# Mutating a minibinder against a RimJ/RimL-family acetyltransferase

The binder covers a patch of β-strands and neighbouring loops, where acidic and polar side chains mix with hydrophobic ones. This surface belongs to the target, a RimJ/RimL-family protein N-acetyltransferase from Sphingobacteriaceae. All structures and binding effects here come from computation rather than measurement.

Target sequence: MNRELQNIVRYGITLRLVEADDAAFILRLRNDETLGRHLSKTSASLEDQINWIQKYKERESRGEEYYFVAVGPENERWGTTRLSELNGSCFELGSWLFAKEAPNGAAIKADIIAKEVGFELLNFKCCTFNVRKENKKVLRYHLHYSPEKIAEDELNVFFQLSEANFLKARERFIKML

Starting binder: LTPHERAKRALDFMISLFRRIPPAFFTIENLRRQIRYAKEFMAEARDPETYQQLKAMLENLERTLAEKEAAQ

Folding the sequences together gives this model.
């Protein structure tokens, strides 16, 4: 595994790989999100989240997925982001969730870093991601990259983003970071 | 890239995409684009396995497009 992937410091934040002791933080982020997004039948327990992370570490060891915690300068946990489908030719971005106490811009910085990992460090030429139709703020943010809408189901719009369009949009964002 | 290498890369991309997003959810525009790519890269494929996999994907995409157009 590339050592740079274990701890990525850019734009004043750090992305580090998820570990089992992140389980409570991740569960809290997902529970805050779930009340507004899906009709959840039950909340996962802390034990379930730890077990999920252990299975994830197996996929990480094979280079199939990289799940990051975004942390501040004092190791404050601010949010997460995840790259998956790394065994294919087009990576997927997901699990982009940020705590309300995170500073403004932290979520965008983390998203940019995740795209840099996939496009530049791992040399992918495209990625996919989905956005809830109801999440207008997040939708507007992603539309700045000029992604292609490739699919839609009842709750989500699915996008494909080229490396070229990422690089073009990032030039504008870098001037503001 | 050679034509054969382009066809194999296109096949890998399509396999990855279809696994994550069923073609039934594709926009009509994306279905038409994927159909054009499948036909283009079938013409460039140099091995029977790549050709047959692209052909199977093309048939699936054409069926899906016809179903979506019929439902309009």

The patch includes the target's loop from E85 to C90, strand residues such as E92, T128, F158 and Q160, and the stretch from E148 to D153. The 72-residue helical binder meets it with helix 1, helix 2 and the loop between them. Mutations are always in the binder, and each mutant is compared with the parent, the best design so far.

## N30G/Q52E

Q: N30, in helix 2, packs against the target's I150 and hydrogen-bonds to its backbone. Q52, in helix 3, has no lasting target contact. What does N30G/Q52E do?

A: The mutant scores above the starting design and becomes the parent. G30 only grazes the target's E148 and I150, and E52 stays clear. Binder R9 gains hydrogen bonds to the backbone of target L86 and G88, while binder R19 and R20 let go of target E85, and R20 of T128. Glycine may let the binder settle differently, but neither mutation is tested alone.

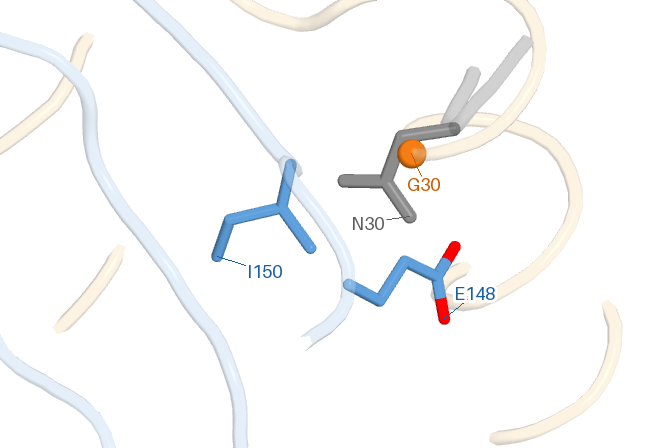
N30G beside target E148 and I150, with the old side chain in gray, the new one in orange and target residues in blue. Dashes in these pictures mark polar contacts in a single prediction; the text goes by what most predictions agree on, which may be fewer bonds.

## Y37R

Q: Y37, in helix 2, hydrogen-bonds to the target's S89. What happens with Y37R?

A: Predicted affinity decreases sharply, and the binder cannot be placed reliably. Arginine also donates hydrogen bonds, but a flexible, charged chain is probably a poor substitute for a rigid ring here.

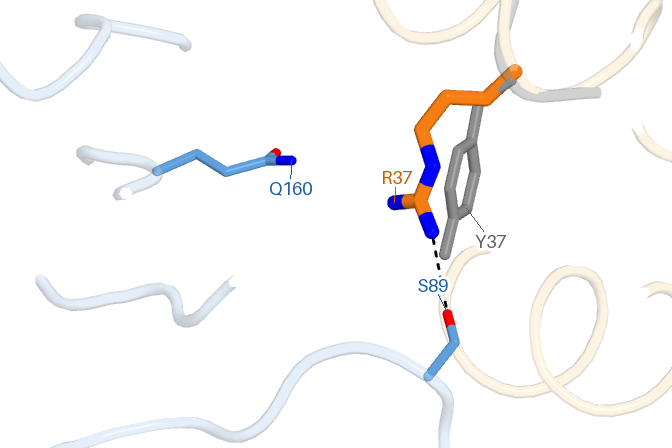
Y37R with target S89 and Q160.

## F26L

Q: F26, in the binder's loop, rests against the target's I150 and A151. How does F26L fare?

A: It ranks far worse than the parent, with no dependable binding arrangement. Leucine is hydrophobic too, so the ring's size and flat shape probably matter, whether for covering the strand or for supporting the loop.

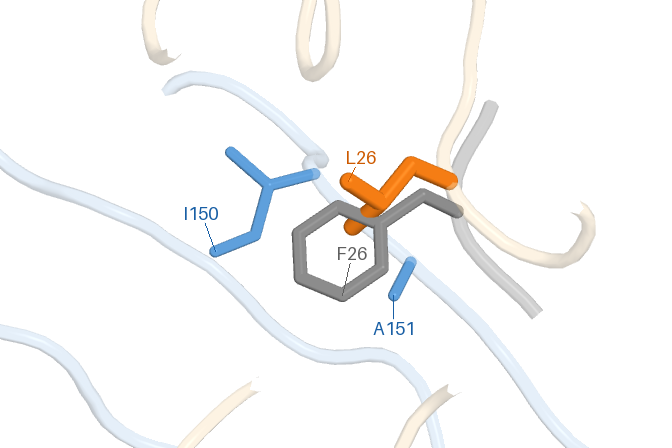
F26L with target I150 and A151.

## D12N/Q34Y

Q: D12, in helix 1, only brushes the target's N87, and Q34, in helix 2, hardly reaches its Q160. What follows from D12N/Q34Y?

A: Predicted affinity increases greatly, and this mutant is the new parent. N12 hydrogen-bonds to the backbone of target N87. Y34 lies against target I150 and hydrogen-bonds to Q160, chemistry that suits a hydrophobic side chain next to a polar one. Binder F13 and R33 also gain packing on target S89 and Q160, respectively. This mutant alone cannot divide the credit between its mutations.

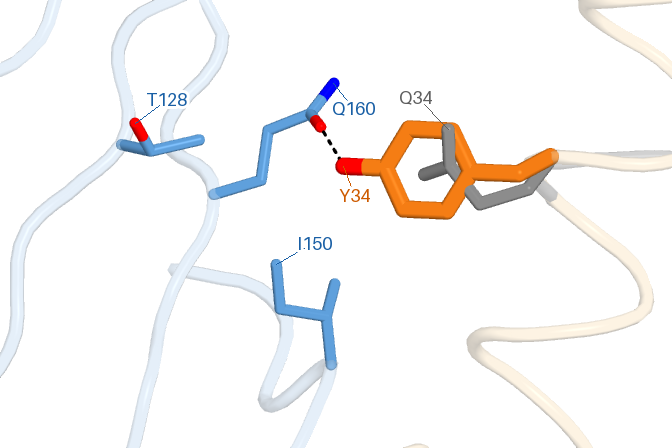
Q34Y with target T128, I150 and Q160.

## R33L

Q: R33, in helix 2, forms a salt bridge with the target's E148 and packs against E148 and Q160. What is the effect of R33L?

A: The mutant ranks better and is carried forward as the parent. L33 only skims target I150 and Q160, but other binder residues adjust. I21 packs against target A151, T27 hydrogen-bonds to the backbone of K149, and Y34 packs against Q160, while Y37 gives up its bond to S89. The exposed salt bridge may be worth less than the closer fit a shorter side chain allows.

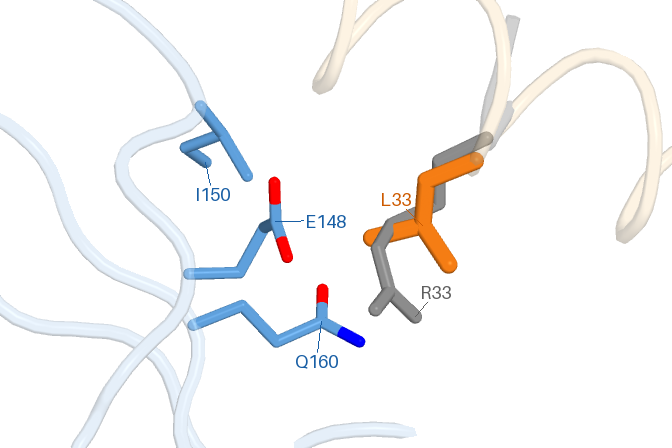
R33L with target E148, I150 and Q160.

## Y34L

Q: Y34 packs against the target's I150 and Q160 and hydrogen-bonds to Q160. Where does Y34L rank?

A: It scores far below the parent. L34 keeps no stable target contact, and binder Y37 loses the hydrogen bond it makes to Q160 in the parent. Some new packing by binder L33 on Q160 does not compensate. Leucine apparently lacks both the reach and the polar tip that this spot rewards.

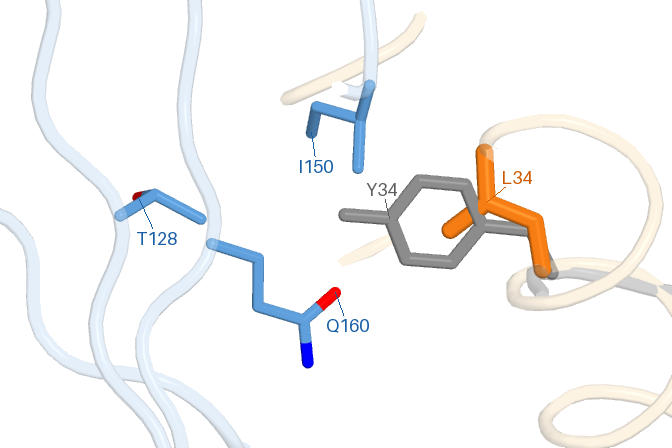
Y34L with target T128, I150 and Q160.

## F13H

Q: F13, in helix 1, lies against the target's G88, S89, C90 and T128. What does F13H change?

A: The ranking is about the same, so the parent stays. H13 still covers G88, S89 and C90, though not T128. Packing also lapses between binder I21 and target A151, and between binder Y34 and target I150. A flat ring seems to suffice against this loop, even a more polar one.

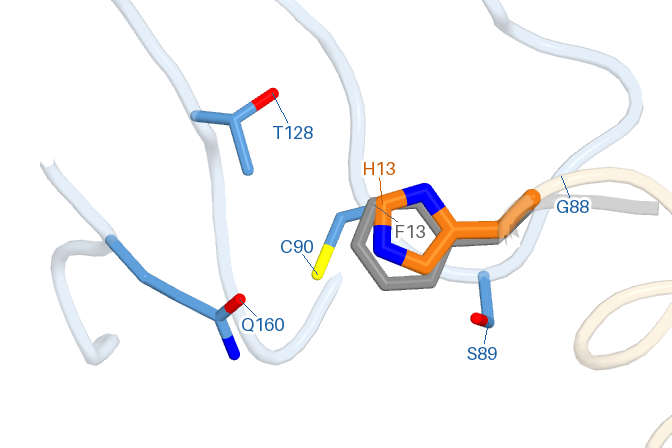
F13H with target G88, S89, C90, T128 and Q160.

## R20V/Y37D

Q: R20, in helix 1, now forms a salt bridge with the target's E92, and Y37 hydrogen-bonds to its Q160. How does R20V/Y37D compare?

A: Predicted affinity decreases steeply. V20 merely grazes target F158, D37 has no persistent contact, and binder F26 slips off target A151. Both new side chains are probably too short for the former partners, and the charge change is likely unfavourable near an acidic patch. Either mutation could account for the loss.

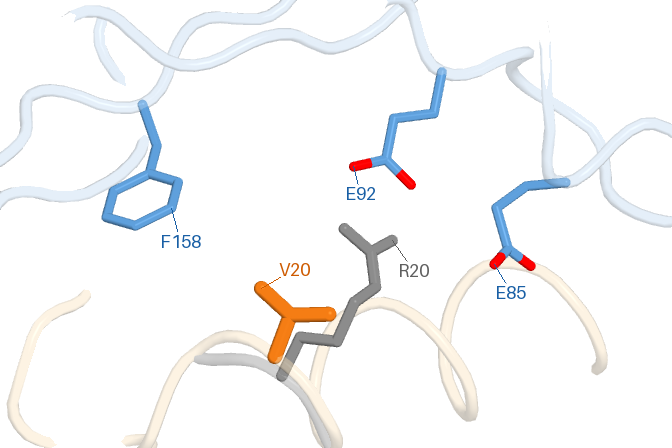
R20V with target E85, E92 and F158.

## T64V

Q: T64, in helix 3, makes no sustained contact with the target. What comes of T64V?

A: The mutant scores level with the parent, which is kept. V64 is also away from the interface, so trading a hydroxyl for a methyl plausibly matters little. Binder I21 loses its packing on target A151 at no evident cost.

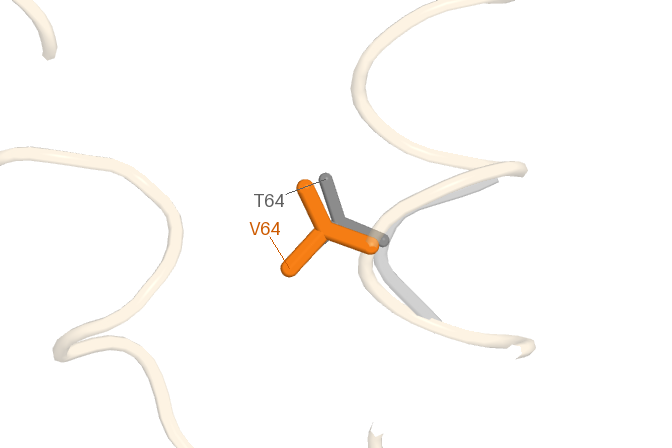
T64V, with no target residue near enough to draw.

## M57I

Q: M57, also in helix 3, has no regular partner on the target. What happens with M57I?

A: Predicted affinity is essentially unchanged, and the parent remains. I57 finds no partner either, and binder I21 again parts from target A151. One hydrophobic residue seems to serve as well as the other here.

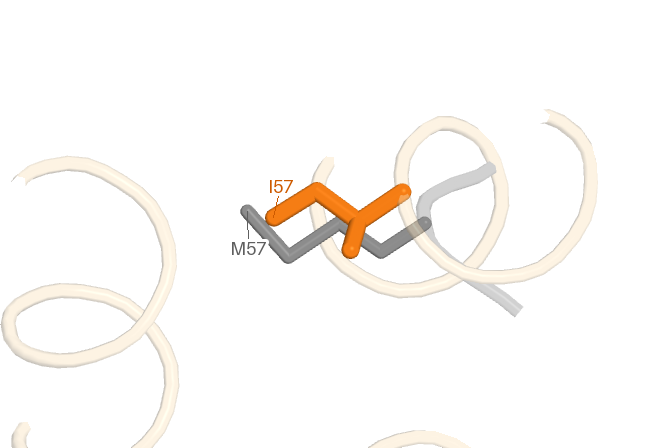
M57I, with no target residue within drawing range.

## I15T/F25R

Q: I15, in helix 1, stays off the target. F25, in the loop, makes a backbone-to-backbone hydrogen bond with target E152 and packs against D153. How does I15T/F25R do?

A: It ranks alongside the parent and is not adopted. T15 remains out of contact, and binder I21 loses target A151. R25 keeps the interactions of F25 and adds a salt bridge to D153. The backbone bond, which needs no particular side chain, probably matters more than a charge pair that competes with water.

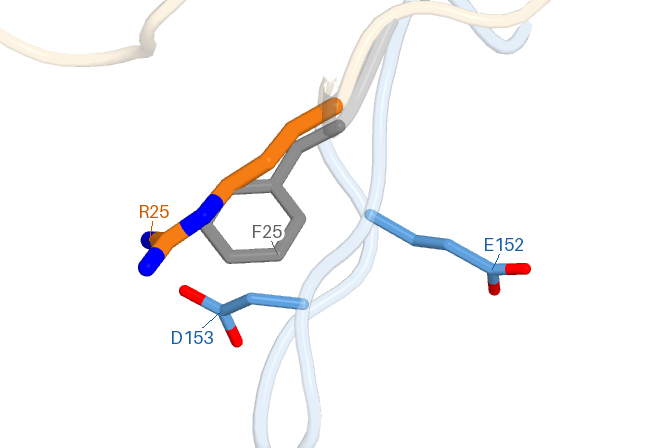
F25R with target E152 and D153.

## F13I

Q: The parent's F13 spans the target's G88, S89, C90 and T128. What does F13I do?

A: The score falls far below the parent's, and the modelled placement becomes uncertain. Isoleucine branches close to the backbone and probably cannot lie along the target's loop as the phenylalanine and histidine rings do.

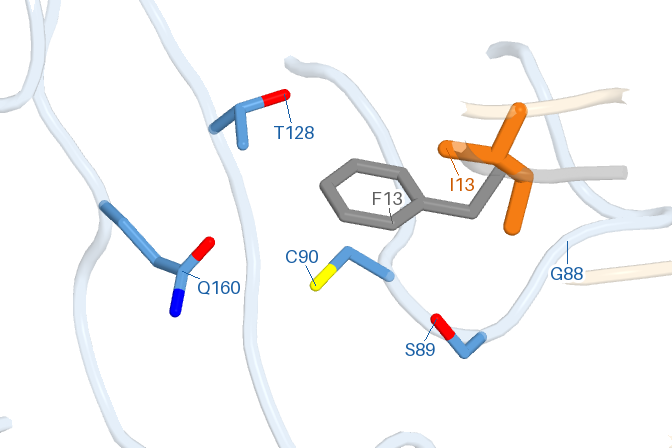
F13I with target G88, S89, C90, T128 and Q160.

## N12A/I21N

Q: N12 hydrogen-bonds to the backbone of the target's N87. I21, in the loop, packs against its A151 and F158. What is the result of N12A/I21N?

A: The mutant ranks much worse, with no trustworthy model of the complex. Alanine cannot make the side-chain hydrogen bond, and asparagine would put a polar group against hydrophobic target residues. The latter is a plausible cause, but the mutations are not separated.

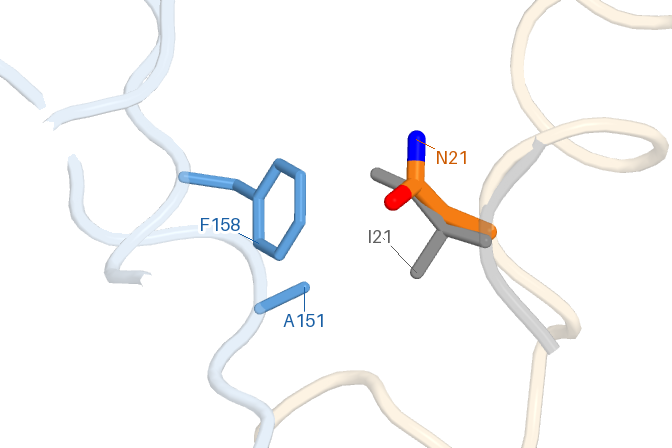
I21N with target A151 and F158, shown with the mutant laid onto the parent's pose.

## N12V

Q: The amide of N12 bonds to the backbone of the target's N87. How does N12V fare?

A: Predicted affinity holds roughly steady, and the parent is retained. V12 packs against target N87 and G88 instead. The hydrogen bond therefore looks dispensable, which shifts suspicion toward I21N in the previous mutant.

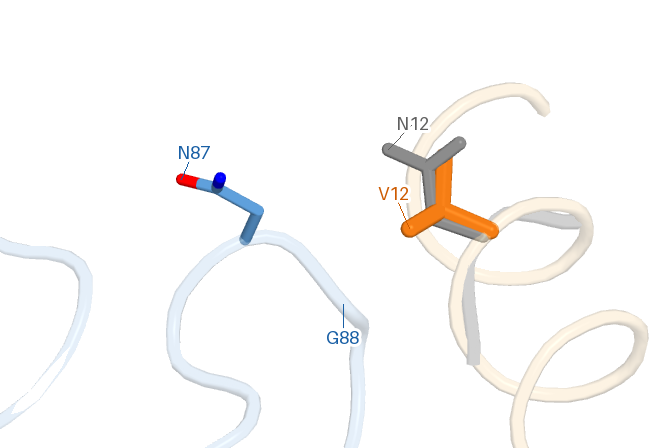
N12V with target N87 and G88.

## F13L

Q: The ring of F13 covers the target's G88 to C90 and reaches T128. Where does F13L land?

A: It scores below the parent, though less severely than F13I. L13 packs only against C90. Since histidine holds up and both aliphatic replacements fall short, shape appears to count for more than hydrophobicity.

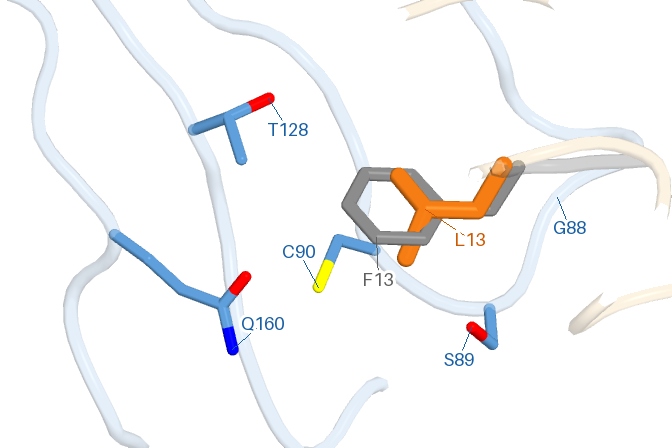
F13L with target G88, S89, C90, T128 and Q160.

## G30W/Y34S

Q: G30 sits lightly by the target's K149 and I150, while Y34 packs against I150 and Q160 and bonds to Q160. What follows from G30W/Y34S?

A: Predicted affinity decreases. S34 loses touch with the target, while W30 packs against I150 and hydrogen-bonds to Q160, perhaps partly replacing the tyrosine. Binder T27 loses hydrogen bonds to the backbone of target K149 and I150, and binder R9 stops packing on target S89, although binder N12 gains packing on N87. The bulky tryptophan may displace the binder's loop, but its effect cannot be separated from losing Y34.

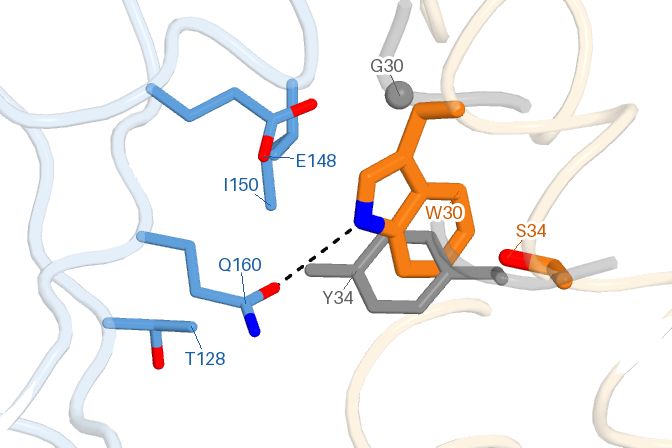
G30W/Y34S with target T128, E148, I150 and Q160.

## N12L

Q: In the parent, N12 hydrogen-bonds to the target's N87 backbone. What does N12L change?

A: The mutant ranks about even with the parent, which stays. L12 makes only glancing contact with target N87 and G88. With neither a hydrogen bond nor close packing apparently required, this position seems to contribute little.

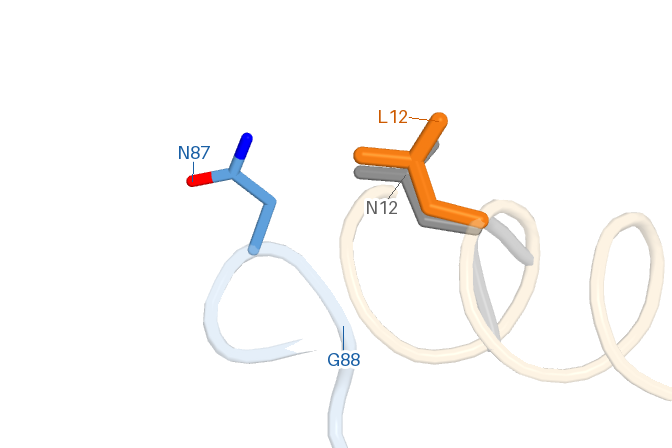
N12L with target N87 and G88.

## R9G/F13M

Q: R9, in helix 1, hydrogen-bonds to the backbone of the target's L86 and G88, packs against G88 and S89, and bonds backbone to backbone with S89. F13 covers target G88 to C90 and T128. What happens with R9G/F13M?

A: The mutant scores far below the parent. G9 keeps only the backbone bond to S89, and M13 packs only against C90. Both mutations thin out the contact with the same target loop, and glycine may also loosen the helix, so neither can be blamed alone.

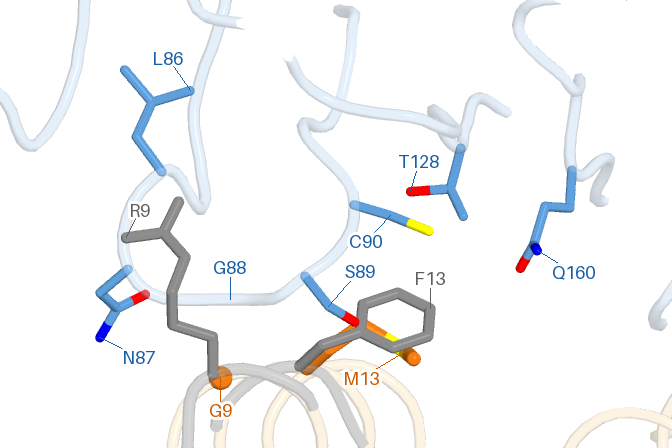
R9G/F13M with target L86, N87, G88, S89, C90, T128 and Q160.

## The final design

The best design overall carries D12N/N30G/R33L/Q34Y/Q52E. It ranks far better than the starting binder, and its interface is predicted with confidence.

Final binder: LTPHERAKRALNFMISLFRRIPPAFFTIEGLRLYIRYAKEFMAEARDPETYEQLKAMLENLERTLAEKEAAQ

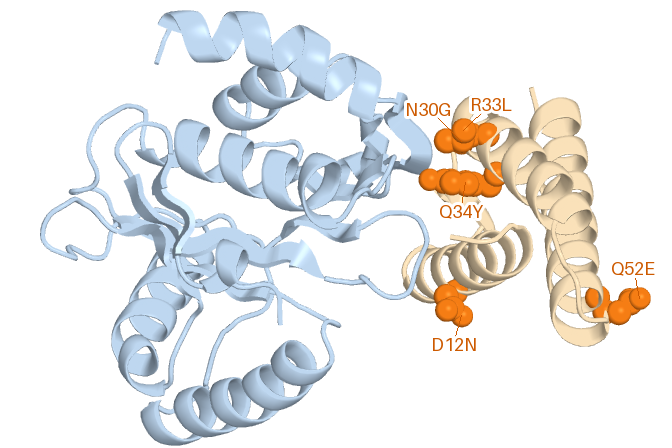
The whole final complex, with the target in pale blue, the binder in pale orange and side chains that differ from the start as orange spheres.

## What this target wants from a binder

At the target's L86 to C90 loop, the predictions favour a flat ring at binder position 13, either phenylalanine or histidine. Binder R9 adds hydrogen bonds to the loop's backbone, and R20 pairs with target E92 nearby, though these arginines are only replaced alongside other mutations.

Around the target's I150, A151, F158 and Q160, the predictions favour phenylalanine at binder position 26, tyrosines at 34 and 37 to hydrogen-bond with Q160, and probably a hydrophobic residue at 21. Backbone bonds from binder positions 25 and 27 hold the target's strand. Leucine is preferred to arginine at 33, and a small residue may help at 30.

Binder positions 12, 15, 25, 57 and 64 tolerate the side chains tried in the level-scoring mutants. For predicted affinity, avoid aliphatic replacements for the rings at 13, 26 and 34, avoid charge at 37, and do not assume that a salt bridge at the edge of the interface is a gain.